The target is an HTH marR-type domain-containing protein from Aureimonas.

Target sequence: MPHLSKLTPIHIRALVRLDDGHGHMDSVGQEAERLSDAVLVACYELSRMGLVEASSGWRGTVWFRLTARGRTIREVGRT

Starting nanobody, numbered sequentially along the chain: QVQLQESGGGTVQPGGSLKLSCSAAPERTFVINFAGWFRQAPGQEREFVAGINWRRGRAYYADSVKGRFTISRDNAMNAVYLQMNSVKAEDTAVYYCAALVSRAGVTGGPAYWYWGQGTQVTVSS

All structures and binding effects here are model predictions, and experiments could show otherwise.

The first design mutates W to R at position 113, in the binder's CDR3, and ranks worse than the start. W113 rests against target Y44 and hydrogen-bonds to target S47. The mutant has no reliable modelled pose, so a need for those contacts is only an inference. The starting nanobody remains the current lead.

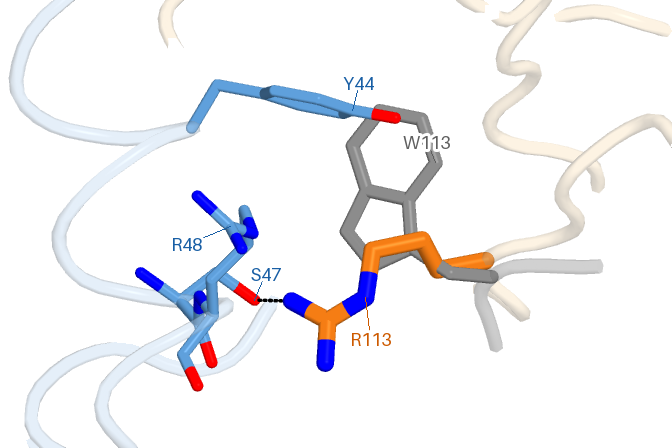
W to R at position 113, with the old side chain gray, the new one orange, and target Y44, S47 and R48 blue. Here and below, any dashes link polar atoms that lie close in one sampled model; some don't hold up in repeat predictions, and the text doesn't count them.

The next design combines R to Q at position 55, R to N at 56, G to D at 109 and A to S at 111. Predicted binding is weaker. The original CDR2 arginines contact target R59 and E33, while G109 and A111 pair with the backbone of target S56 and A54. The mutant cannot be placed with confidence, and no single mutation can be blamed.

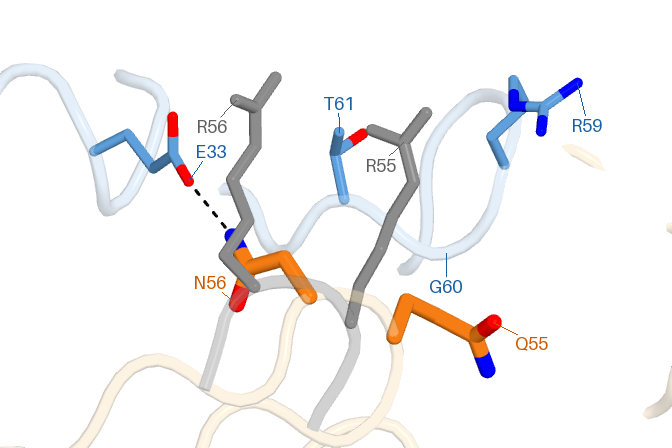
R to Q at position 55 and R to N at 56, with target E33, R59, G60 and T61.

R to K at position 56 leaves predicted affinity about the same and is not kept. Lysine still touches target E33 but loses the salt bridge, which suggests that this charge pair contributes little.

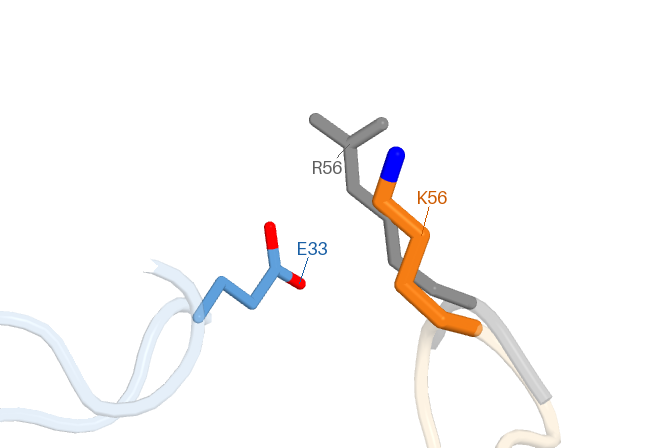
R to K at position 56, with target E33.

Together, R to K at position 58, L to Q at 100, S to I at 102 and G to P at 109 are computed to be unfavorable. In the current lead, R58 forms a salt bridge with target D37, L100 lies against target A54, and S102 only grazes target S56. Proline lacks an amide hydrogen and could disrupt backbone pairing at 109, but no dependable pose confirms this.

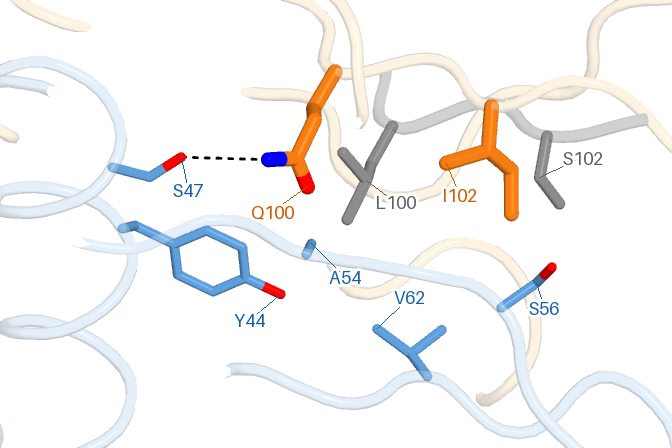
L to Q at position 100 and S to I at 102, with target Y44, A54 and S56.

A design with R to T at position 56, R to N at 58, P to Y at 110 and W to M at 113 has lower predicted affinity. It removes the charges facing target E33 and D37 and the ring against target Y44, and adds bulk where P110 skims target A54 and S55. Its placement is uncertain, and these effects cannot be separated.

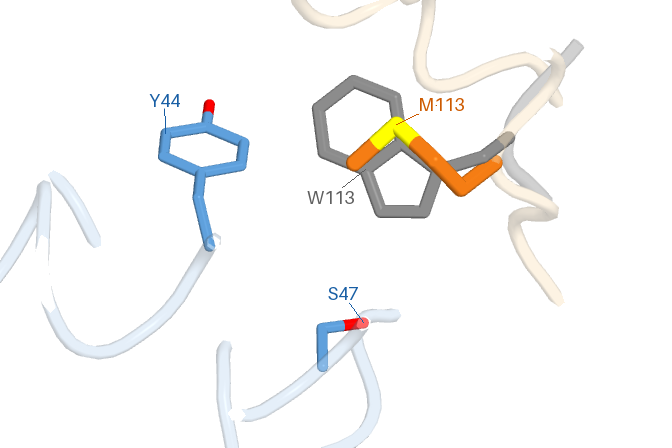
W to M at position 113, with target Y44 and S47.

Y to F at position 60, in CDR2, ranks far better and becomes the current lead. Tyrosine contacts target D37 and L40, whereas phenylalanine also reaches V41 and Y44 on the same helix. Losing the hydroxyl probably lets the ring settle into this largely hydrophobic patch. Binder N33 gains hydrogen bonds to target S56 and G60, and binder N53 to target Y44, although R56 loses its salt bridge.

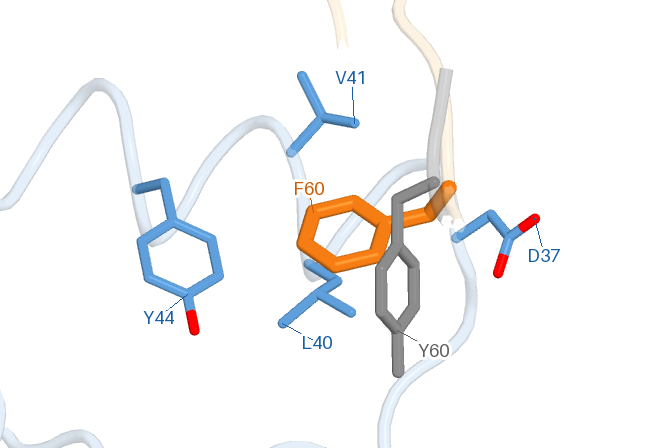
Y to F at position 60, with target D37, L40, V41 and Y44.

N to E at position 53, in CDR2, is expected to reduce affinity and is dropped. Asparagine hydrogen-bonds to target E33 and Y44, while glutamate keeps only the bond to Y44. Binder R58 also loses its salt bridge to target E33, so the added negative charge may unsettle this acidic region in the present background.

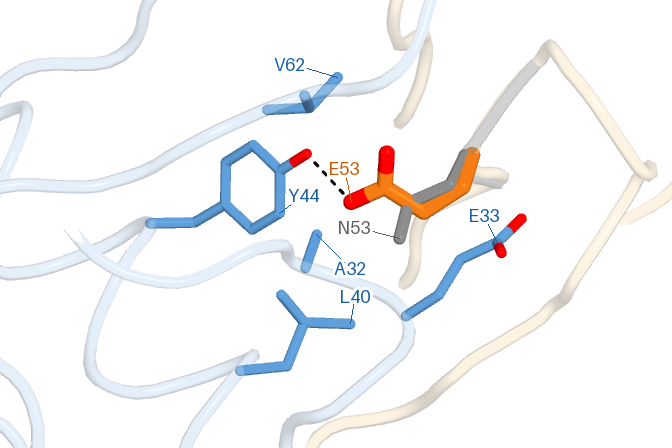
N to E at position 53, with target A32, E33 and Y44.

With R to F at position 55, F to G at 60 and A to D at 111, predicted binding is much weaker. Glycine gives up nearly all of F60's contact with the target helix, a likely cause though not an isolated one. F55 touches target G60 in place of R59 and T61. D111 adds hydrogen bonds to target A54 and S56, but these do not rescue the design.

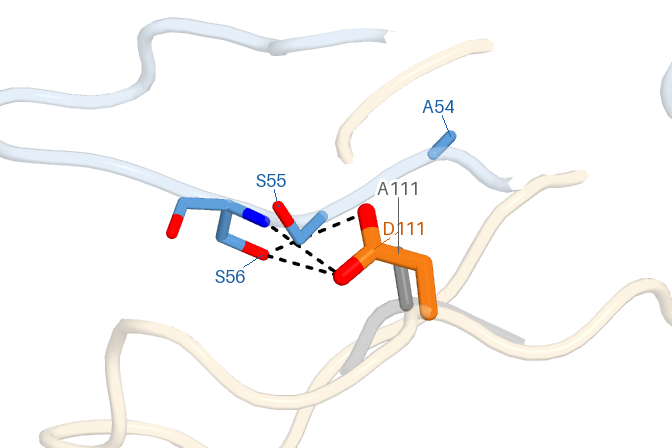
A to D at position 111, with target A54, S55 and S56.

Mutating N to T at position 33, N to Y at 53 and W to S at 113 gives much lower predicted affinity. The replaced side chains all make hydrogen bonds: N33 in CDR1 to target S56 and G60, N53 to target E33 and Y44, and W113 to target S47. Without a trustworthy pose, it is unclear which mutation matters most.

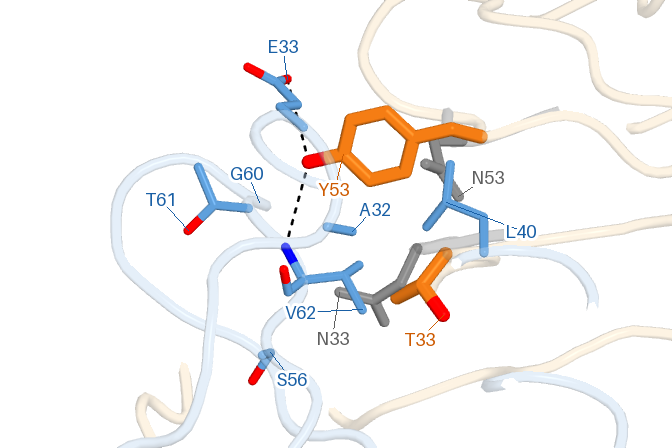
N to Y at position 53 and N to T at 33, with target E33, S56 and G60.

A to L at position 111 ranks about level, and the current lead stands. Alanine touches only target S55, whereas leucine spans A54, S55, S56 and V62 and pairs with the A54 backbone. Contacts lost by binder N33, L100 and S102 may offset that gain.

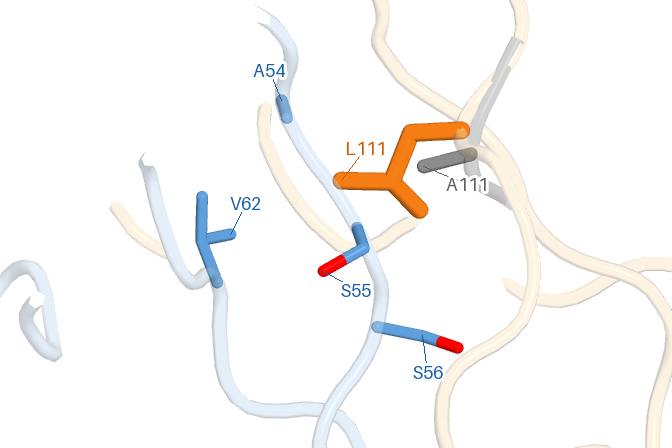
A to L at position 111, with target A54, S55, S56 and V62.

N to Q at position 33 is computed to be unfavorable. The longer side chain leans on target V62 and gives up the hydrogen bonds to target S56 and G60. Since the amide group is unchanged, its reach seems to be what matters.

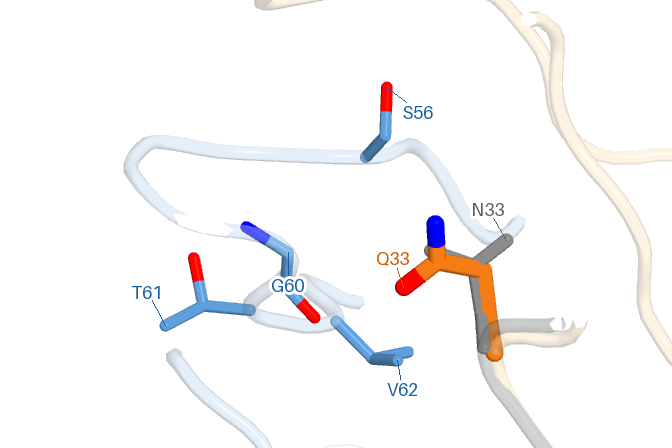
N to Q at position 33, with target S56, G60 and V62.

The next design carries R to Y at position 56, F to Y at 60, T to V at 107 and G to Y at 108, and ranks far worse. Restored Y60 hydrogen-bonds to target E33 but no longer reaches V41 or Y44, which fits the earlier result at this position. The other mutations may contribute too, although Y56 gains a bond to target E31, V107 adds contact with target W58, and Y108 keeps its backbone pairing.

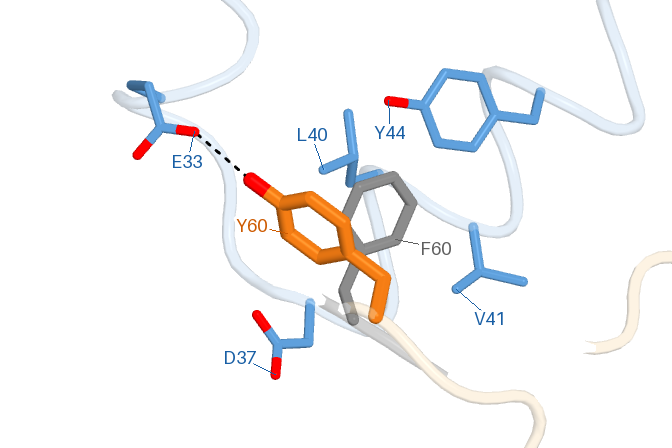
F to Y at position 60, with target E33, D37, L40, V41 and Y44.

Combining N to E at position 53, G to E at 109 and A to L at 111 gives higher predicted affinity, and this design becomes the current lead. E53 lies against target A32 and Y44 and keeps the hydrogen bond to Y44. E109 adds backbone hydrogen bonding to target S56, and L111 again covers target A54 to S56 and V62. Alone, E53 is unfavorable and L111 neutral, so the gain may come from E109 or from the mutations acting together.

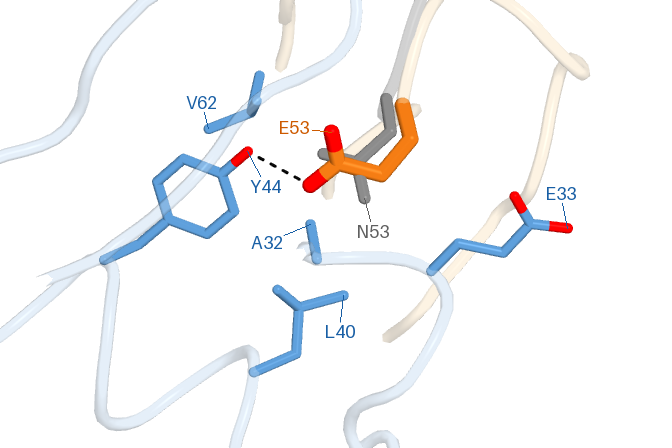
N to E at position 53, with target A32, E33, Y44 and V62.

R to L at position 55, A to S at 104 and W to L at 113 are together expected to reduce affinity sharply. L55 stays against target R59 and T61, and neither residue at 104 makes lasting contact. L113 keeps target R48 but loses Y44 and S47, while binder N33 lets go of target G60 and T61. Either loss could contribute.

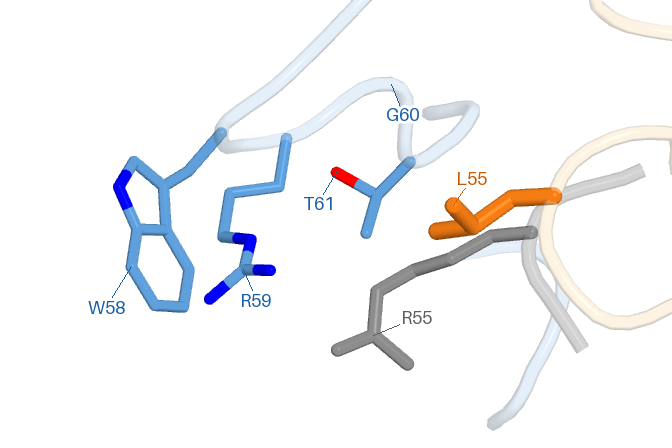
R to L at position 55, with target W58, R59, G60 and T61.

On its own, R to L at position 55 leaves predicted binding essentially unchanged and is not adopted. Leucine still contacts target R59 without bringing a like charge near it, but binder R56 loses target E33. The preceding drop therefore seems to require the mutation at 104 or 113, or both.

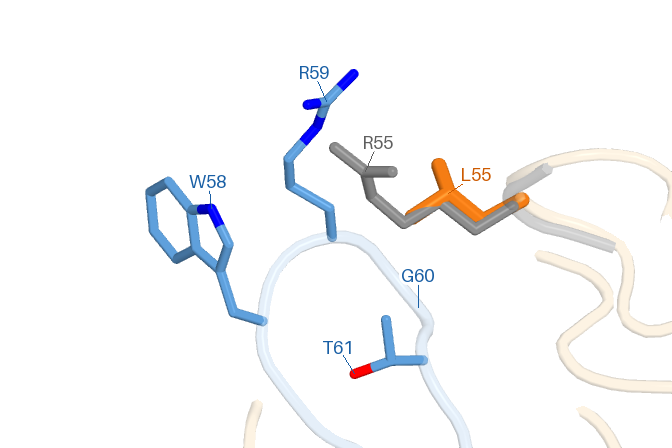
R to L at position 55, with target R59 and its neighbors W58, G60 and T61.

A design with R to L at position 55, L to M at 100, Y to P at 112 and W to L at 113 ranks better and becomes the current lead. L113 again touches only target R48, but M100 adds target A54 to leucine's contact with Y44. In the binder framework, F38 gains contact with target Y44 and E45 forms a salt bridge with target R48. These gains may make up for the missing tryptophan. P112 has no persistent target contact and might act through loop shape, but neither it nor M100 is tested alone.

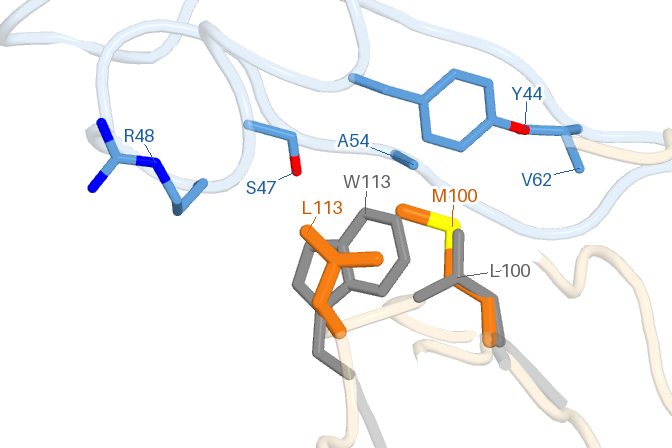
W to L at position 113 and L to M at 100, with target Y44, S47, R48 and A54.

With F to Y at position 34, L to N at 55, F to K at 60 and E to T at 109, predicted binding is far weaker. In the current lead, F34 and F60 both touch target Y44, L55 meets target R59, and E109 pairs with target S56. A lysine in the hydrophobic helix patch is a plausible cause, but the mutant has no convincing pose to check.

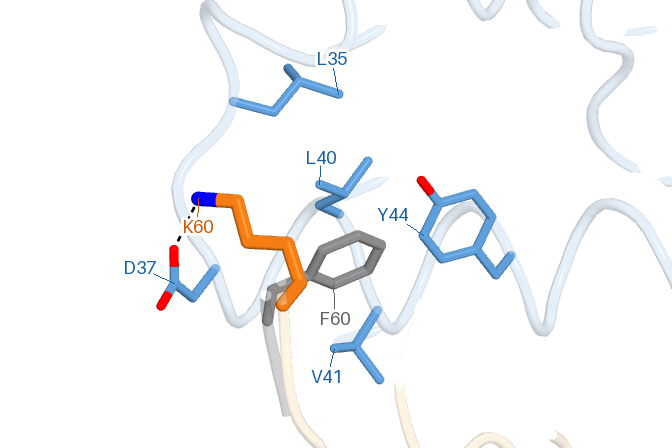
F to K at position 60, with target D37, L40, V41 and Y44.

The best design overall carries N to E at position 53, R to L at 55, Y to F at 60, L to M at 100, G to E at 109, A to L at 111, Y to P at 112 and W to L at 113. It ranks far better than the start, and its interface is predicted with confidence.

Its sequence: QVQLQESGGGTVQPGGSLKLSCSAAPERTFVINFAGWFRQAPGQEREFVAGIEWLRGRAFYADSVKGRFTISRDNAMNAVYLQMNSVKAEDTAVYYCAAMVSRAGVTGEPLPLYWGQGTQVTVSS

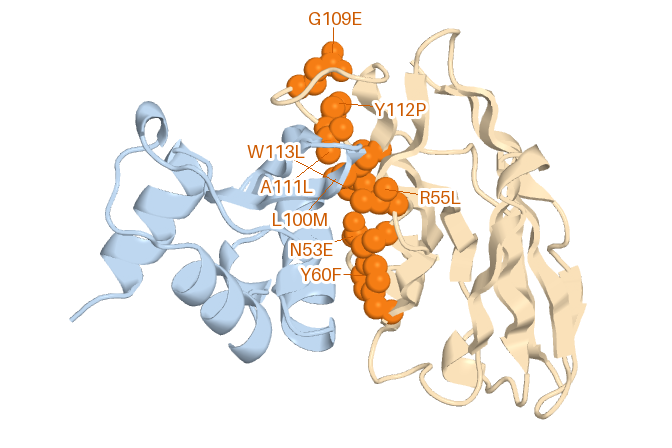
The whole final complex, with the target pale blue, the binder pale orange and the mutated side chains as orange spheres.

Against this target, the predictions favor hydrophobic cover for the helix face at L40, V41 and Y44. Phenylalanine at binder position 60 has the clearest support, and binder F34, F38, F48 and M100 also surround target Y44. Along the target strand from A54 to G57, they favor CDR3 backbone hydrogen bonds from positions 106, 108, 109 and 111, with leucine at 111 adding nonpolar contact. The best design also keeps a short amide at 33 for the target G60 backbone, binder R58 opposite target D37, and binder E45 opposite target R48, though neither salt bridge is tested alone.

Binder positions 55 and 56 tolerate leucine and lysine respectively. E53, E109 and L111 are favorable as a set, as are L55, M100, P112 and L113, so each set is best transferred whole. The predictions argue against tyrosine at 60 and glutamine at 33, and, from combined mutations only, against glycine or lysine at 60. They also discourage introducing E53 or replacing W113 without the accompanying mutations.